The starting design is an antibody Fv that sits with both chains against an archaeal PIN domain-containing protein. Every structure and effect on binding described here is computed rather than measured.

Target sequence: MKLIVDANILFAGLIKEGSTAELLISDKLQLFAPEFLFAEFTKYKDVILRKTHRNEEEFNNFLETLKEQISVVPKKEITPFMDEADKISPDPKDTIYLALAIALKSNIWSNDGKLKQGQDKITIYSTVELIKKTNIIKTNL

Starting design: VH: QITLKESGPTLVKPTQTLTLTCTFSGFSKPTTLVIDSWIRQPPGKALEWLALIQGDTKKANNPSLKSRLTVTKDTSKNQVVLTMTNMDPVDTATYYCARWDLVYQEEYWGQGTLVTVSS VL: DIQMTQSPSSLSTSVGDRVTITCRASQGVLEQLAWYQQKPGKAPKLLIYEADKLQSGVASRFSGSGSGTDFTFTISSLQPEDVATYFCQQYVVSPRTFGQGTKLEIK

Folding the sequences together gives this model.
Amino acid sequence: MKLIVDANILFAGLIKEGSTAELLISDKLQLFAPEFLFAEFTKYKDVILRKTHRNEEEFNNFLETLKEQISVVPKKEITPFMDEADKISPDPKDTIYLALAIALKSNIWSNDGKLKQGQDKITIYSTVELIKKTNIIKTNL
Amino acid sequence: QITLKESGPTLVKPTQTLTLTCTFSGFSKPTTLVIDSWIRQPPGKALEWLALIQGDTKKANNPSLKSRLTVTKDTSKNQVVLTMTNMDPVDTATYYCARWDLVYQEEYWGQGTLVTVSS
Amino acid sequence: DIQMTQSPSSLSTSVGDRVTITCRASQGVLEQLAWYQQKPGKAPKLLIYEADKLQSGVASRFSGSGSGTDFTFTISSLQPEDVATYFCQQYVVSPRTFGQGTKLEIK
């Protein structure tokens, strides 16, 4: 399954041991992101380390794992789709993710309710919805 | 005119390393929005997926062959290279390269090259 | 690995007949299933992707359906040029396994 991921999904994977982290490394998911994704993720490194009580080594190991799992797409390859994406984007920060989704004819994995509610052209899967659809993670009863 | 062409040896001795090159022509698009794959087919048998490279970096190999396979990509030469170590007569097959275009949802195959492994 | 089991293994029928081939996956593959046509001495040709999506330039008599584990490929009216071997492939996980094939012949 082909999915565009945002930086908040990466944060959730590091903050929360379990479901998000297992999905991020699953071979059932083909993950894509704009090339600046890891720069955005790294920008919040100090905040993440404080919130999670994780050391820098744990952060760097997770980051390297994600770089192997997520295919980054150069901005120049997304730019041709930016005008179409801008027409449907509820927030300027979302436009590049929507443009990449248009380019790849892909869905987006995000827990951003504003992105989900603010347009209906691209399917947005929350983590909960993604677990249900893929059955990658067994539900404990 | 979009073409893929497999090139490399057609006869390999047991234990030798096979190197196959797939050369892409007629593509005007960046190579990061593609999935490039290697597939083989023994004579009269089913297709067997070997490996892929998504964009320039994300790789996956067939687990049954994992330590024998290496896939590399040279974007400047428009080439994807398969290396397969420790060849055996059971590896005799037609080897194909293929490209899936993620933007246009189109798939292109090379014509294939028969590789025979024998003494 | 996810095993892909095709049925039937061979089929002989008449021009104009409806052809149905099935593919069963040993585990759920969502909609990540492709159908290929292969003629002797040729590379495979993609006909259907995402279980039911027709590839560009492929005749409308070809169709696919299903999700999860059970998939169907249909030729609505068999043509002479459709004589080939047909394969399903799952591409949800590595290795991206193929079915063993269905040989289609005309009586």

Residues are numbered sequentially along each chain. In the heavy chain, CDR-H1 gathers around target Glu77, CDR-H2 reaches the strand bearing target Ser71, and CDR-H3 lies against target Phe32, Leu104 and Lys105. The light chain covers target Met1, Asp27 and Lys28 and forms a salt bridge with target Lys133. Each mutant is built on the running best, initially this design, and compared with it.

Heavy P30G makes predicted binding much weaker. The proline in CDR-H1 rests against target Glu77, whereas the glycine mutant cannot be placed reliably on the target. Exchanging the most constrained residue for the most flexible may loosen the loop as well as remove a contact. Proline stays.

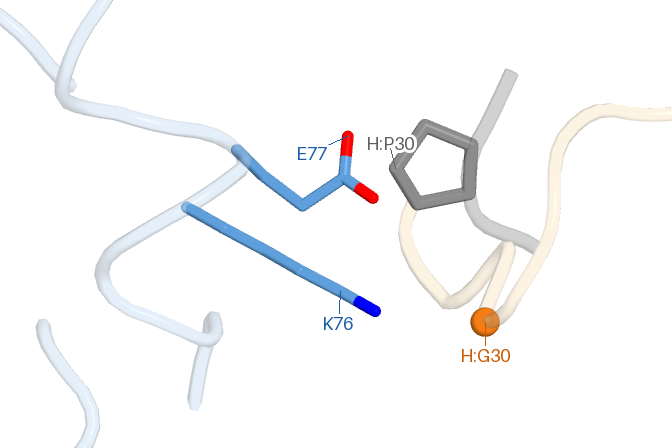
Heavy P30G beside target Lys76 and Glu77, with the old side chain in gray, the new in orange and target residues in blue. In every panel, a dashed line is a polar contact in that particular model; the text counts only contacts that most of the models share.

Put simply, heavy L102F/light Q32D makes the modelled binder stick far more tightly. Heavy Leu102 touches target Phe32 and Leu104, and the broader phenylalanine extends this to Lys2 and Gln30. Light Gln32 only grazes target Met1, while aspartate hydrogen-bonds to its backbone. Heavy Gln54 also trades contact with target Phe32 for a hydrogen bond to Gln30. Fuller coverage of a hydrophobic patch and a new polar anchor could both contribute, and the pair enters the running best.

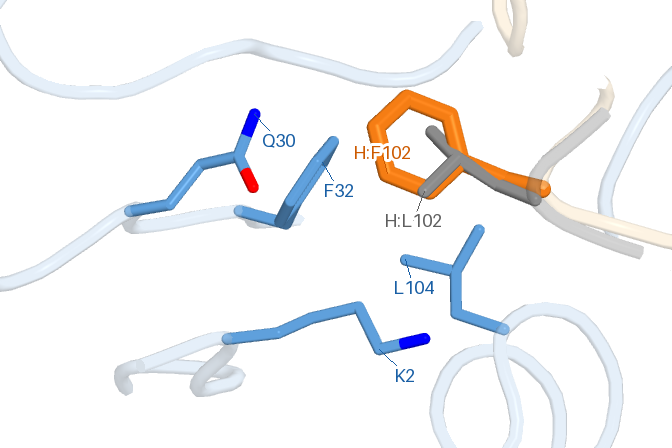
Heavy L102F among target Lys2, Gln30, Phe32 and Leu104.

The binder is changed by light V93D, and the prediction is impaired binding. In CDR-L3, valine lies against target Asp27 and Lys28; aspartate keeps only the lysine, and heavy Gln54 loses its bond to target Gln30. Repulsion between neighboring carboxylates is a plausible cause, and the mutation is dropped.

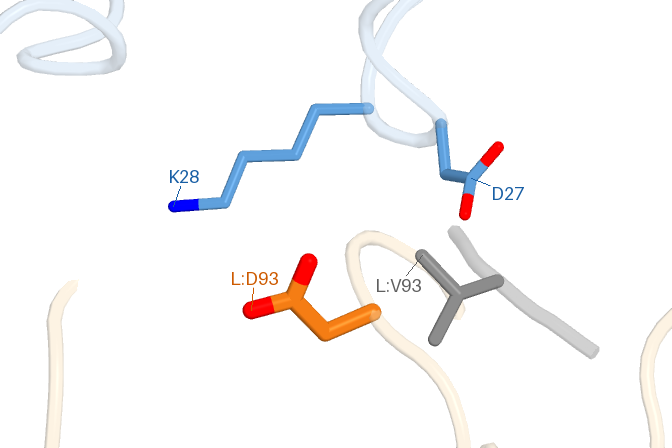
Light V93D next to target Asp27 and Lys28.

Light G28K makes computed binding weaker. The backbone of this CDR-L1 glycine hydrogen-bonds to target Lys28, whereas the new lysine bonds to the backbone of target Lys133. The exchange may be unfavorable because it brings positive charge near target lysines, or because the loop needs the backbone freedom of glycine, which is retained.

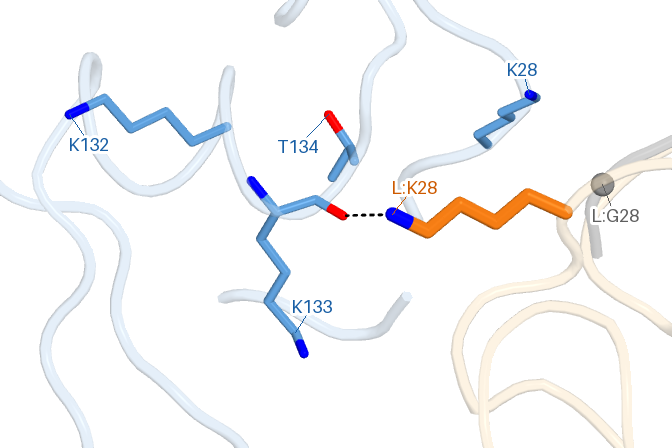
Light G28K with target Lys28, Lys132, Lys133 and Thr134.

With heavy I35F/light V93T, the binder is expected to stick much less tightly. Heavy Ile35 scarcely reaches target Gln30, while phenylalanine presses against it. Light Thr93 keeps valine's contact with target Lys28 and replaces packing against Asp27 with a hydrogen bond. Heavy Gln54, however, loses its bond to target Gln30. The ring may crowd that site, but the two effects are not separated here. Neither mutation is kept.

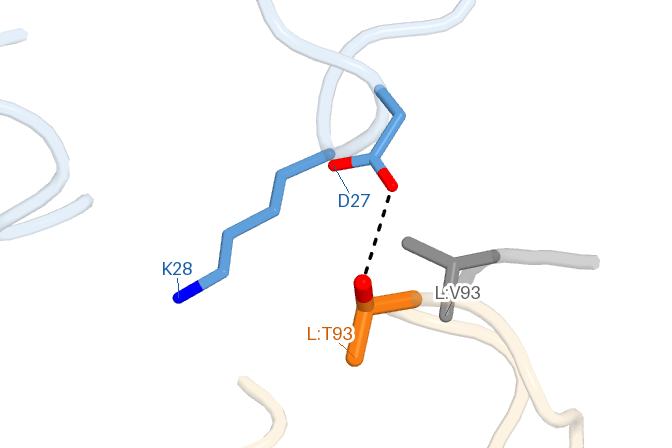
Light V93T beside target Asp27 and Lys28.

The next mutant carries heavy T31N/light D32E, and a large impairment of predicted binding follows. Heavy Thr31 hydrogen-bonds to target Glu77, but asparagine finds no lasting partner. Light Glu32, one methylene longer than aspartate, gives up the bond to the target Met1 backbone and merely brushes Met1 and Gln30. Heavy Thr57 and Lys58 gain bonds to the target backbone, while heavy Gln54 loses its bond to target Gln30. The original polar contacts seem to depend on exact reach, and both residues stay unchanged.

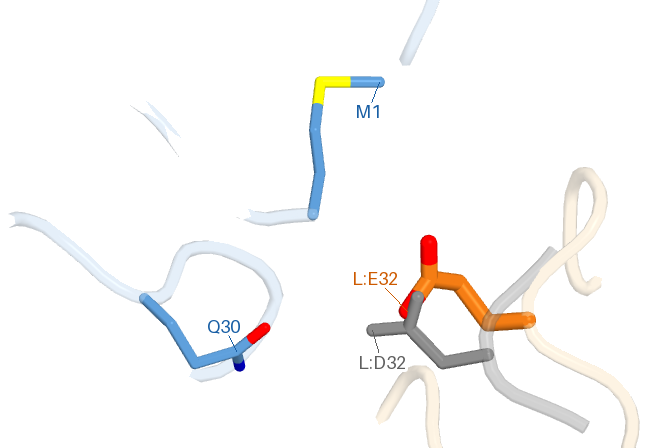
Light D32E near target Met1 and Gln30.

Heavy F102L/Q105W makes modelled binding much weaker. Of the target residues that phenylalanine touches, leucine retains only Phe32. Tryptophan preserves glutamine's contact with target Lys105 and adds Lys2, while heavy Gln54 again parts from target Gln30. The result fits a preference for the ring at heavy 102, although tryptophan may carry a cost of its own. The running best stands.

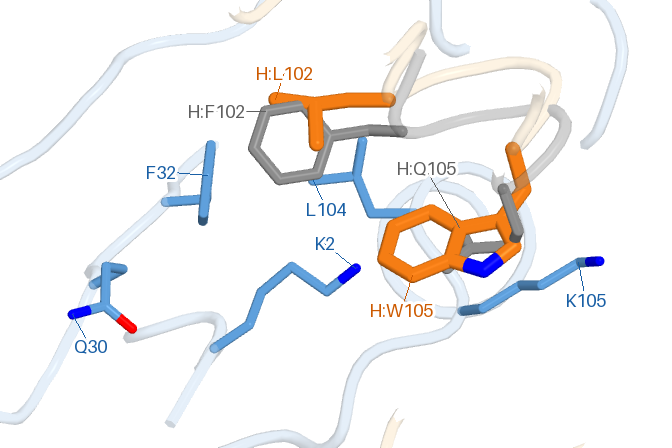
Heavy F102L/Q105W with target Lys2, Gln30, Phe32, Leu104 and Lys105.

In short, light V93K is predicted to make the binder hold far less tightly. Valine spans target Asp27 and Lys28, whereas lysine touches only Asp27 and forms no salt bridge with it. Either charge has now fared poorly at this position, perhaps because adjacent acidic and basic target residues present each with a like charge. Valine remains.

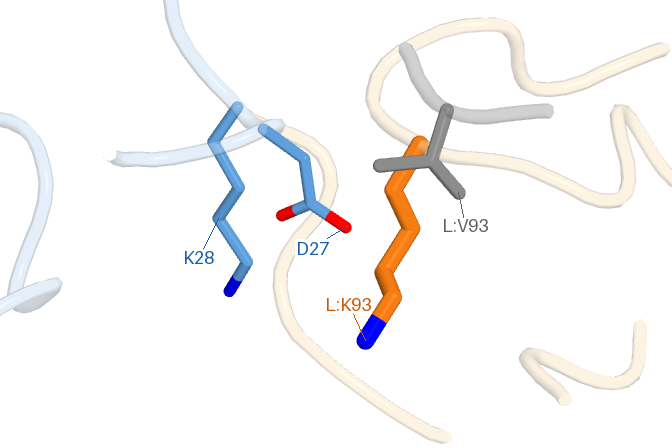
Light V93K alongside target Asp27 and Lys28.

When the binder is changed by heavy Q105L, computed binding suffers. Leucine lies against target Lys105 just as glutamine does, and light Leu30 even gains contact with target Lys133, so the contacts do not explain the loss. A polar amide may simply suit the surroundings of a lysine better. Glutamine is kept.

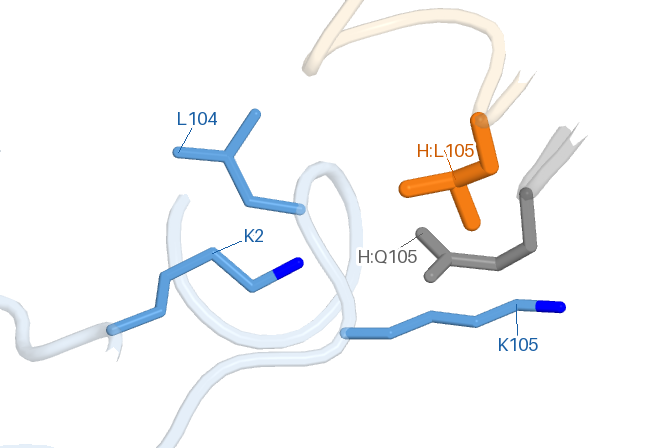
Heavy Q105L near target Lys2, Leu104 and Lys105.

Heavy D101N/light S94K makes predicted binding stronger. Neither position, in CDR-H3 and CDR-L3 respectively, touches the target consistently before or after, but heavy Gln105 gains a hydrogen bond to target Lys105. The benefit is presumably indirect, through loop shape or charge, and cannot be assigned to either mutation. Both are carried forward.

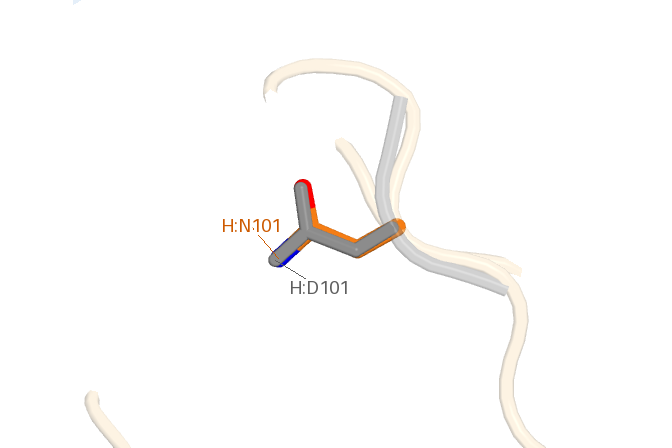
Heavy D101N, with no target residue close enough to be drawn.

Put simply, heavy T57D makes the modelled binder stick more tightly. Neither threonine nor aspartate has a persistent target contact here, yet the CDR-H2 neighbors engage: heavy Asp56 hydrogen-bonds to target Ser71, and heavy Lys58 settles against target Glu68. Heavy Phe102 also renews a lapsed contact with target Leu104, while heavy Gln105 loses its recent hydrogen bond. The aspartate may act by repositioning its loop, and it joins the running best.

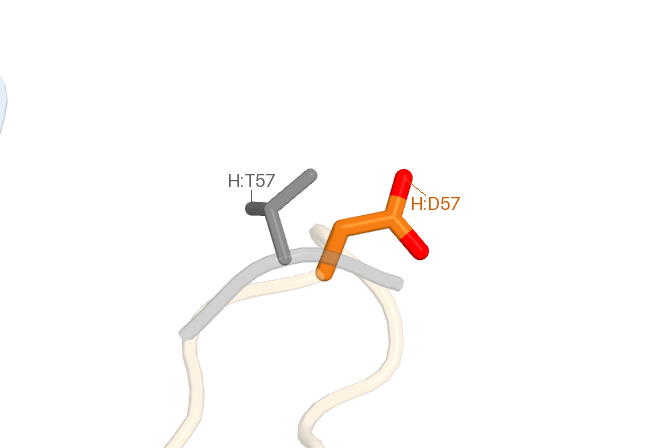
Heavy T57D, with no target residue within drawing range.

The binder is next changed by heavy D56Y, with essentially no net effect on computed binding. Aspartate touches and hydrogen-bonds to target Ser71, whereas tyrosine makes no stable contact. Heavy Lys58 rearranges, giving up packing against target Glu68 and a bond to the Ile70 backbone for a bond to the Glu68 backbone and contact with Ser71. This may offset the loss, but the mutation is not adopted.

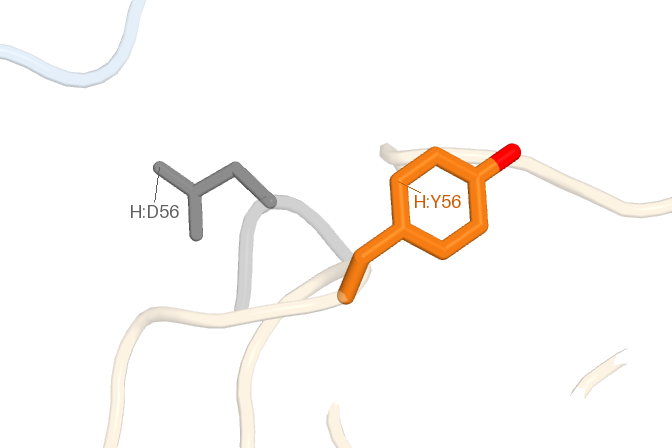
Heavy D56Y, with the old binder laid onto the new pose and no target residue near enough to be drawn.

Light E31D/V93T leaves predicted binding about the same. The shorter Asp31 loses glutamate's salt bridge and only skims target Lys133, while light Thr93 keeps target Lys28 but lets go of Asp27. Neither lost contact appears essential. Tolerance of threonine here also points to heavy I35F as the likelier burden in the earlier pairing, though the backgrounds differ. The running best is unchanged.

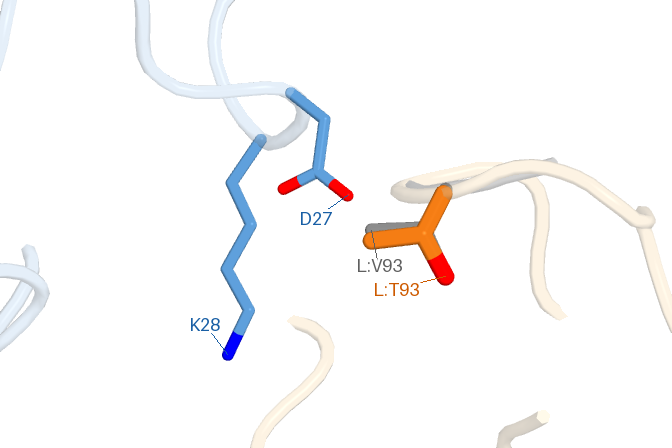
Light V93T with target Asp27 and Lys28.

With heavy T32Q/light E31Q, the binder is expected to stick much as before. Heavy Thr32 rests on target Glu77 and hydrogen-bonds to it through backbone and side chain; glutamine lies against target Pro74 instead. Light Gln31, lacking a charge, loses the salt bridge to target Lys133, which again looks dispensable. The contacts do not explain why so much change costs so little. Neither mutation is taken up.

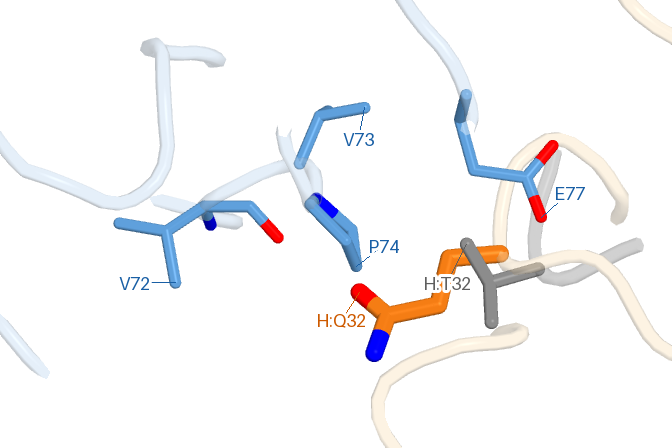
Heavy T32Q beside target Val72, Val73, Pro74 and Glu77.

Light L30F/V92L enlarges two hydrophobic side chains, and what follows is impairment of modelled binding. Each keeps its target partners, Met1 and Thr134 for position 30 and Lys28 for position 92. Nearby, however, light Gly28 loses its backbone bond to target Lys28, and light Val93 separates from target Asp27. The added bulk may displace these neighbors, and the pair is set aside.

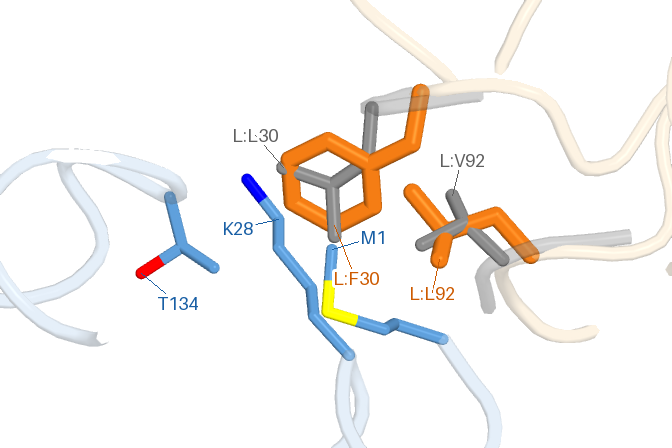
Light L30F/V92L with target Met1, Lys28 and Thr134.

Light L30Y/V93H makes computed binding weaker. Tyrosine maintains leucine's contacts with target Met1 and Thr134 and adds a hydrogen bond to the Thr134 backbone, while histidine keeps target Lys28 but loses Asp27. The bond from light Gly28 to target Lys28 disappears again. Both mutants with a ring at light 30 share this loss, which suggests crowding, although neither tests the ring alone. These mutations are also dropped.

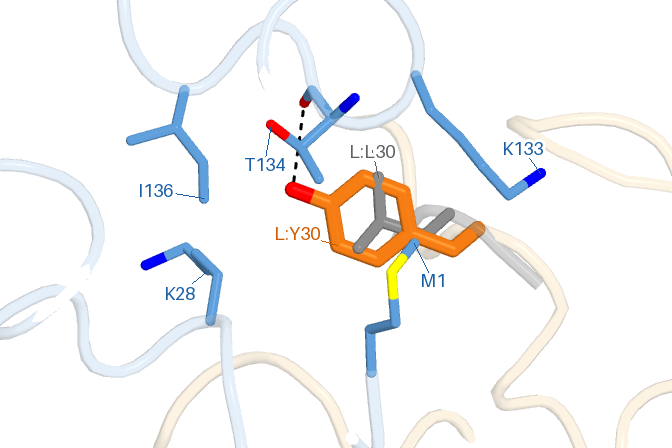
Light L30Y among target Met1, Lys28, Lys133, Thr134 and Ile136.

The best design overall combines heavy T57D/D101N/L102F with light Q32D/S94K. It is predicted to bind far more strongly than the starting design, and its interface is modelled with confidence.

Final design: VH: QITLKESGPTLVKPTQTLTLTCTFSGFSKPTTLVIDSWIRQPPGKALEWLALIQGDDKKANNPSLKSRLTVTKDTSKNQVVLTMTNMDPVDTATYYCARWNFVYQEEYWGQGTLVTVSS VL: DIQMTQSPSSLSTSVGDRVTITCRASQGVLEDLAWYQQKPGKAPKLLIYEADKLQSGVASRFSGSGSGTDFTFTISSLQPEDVATYFCQQYVVKPRTFGQGTKLEIK

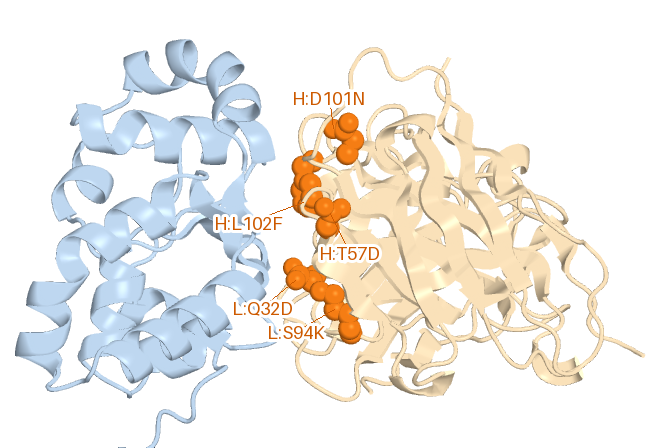
The whole final complex, with the target in pale blue, the binder in pale orange and side chains that differ from the start as orange spheres.

Against this target, the predictions favor a hydrophobic center bordered by well-placed polar groups. An aromatic ring at heavy 102 covers target Lys2, Phe32 and Leu104, with heavy Leu33 also reaching Leu104. Around them, the favored arrangement has proline at heavy 30, threonine at heavy 31 bonding to target Glu77, glutamine at heavy 105 beside target Lys105, and a short carboxylate at light 32 meeting the target Met1 backbone. Near target Met1, Asp27 and Lys28, the light chain does best with glycine at 28 and modest aliphatic side chains at 30, 92 and 93, although threonine appears tolerable at 93. Heavy Asp57 and the pair of heavy Asn101 and light Lys94 seem to help indirectly, while heavy 32, heavy 56 and light 31 accept the substitutions tried.

The predictions argue against glycine at heavy 30, leucine at heavy 105, lysine at light 28 and either charge at light 93. Less certainly, since the evidence comes from paired mutations, they also discourage a longer acid at light 32 and extra bulk at heavy 35, light 30 or light 92.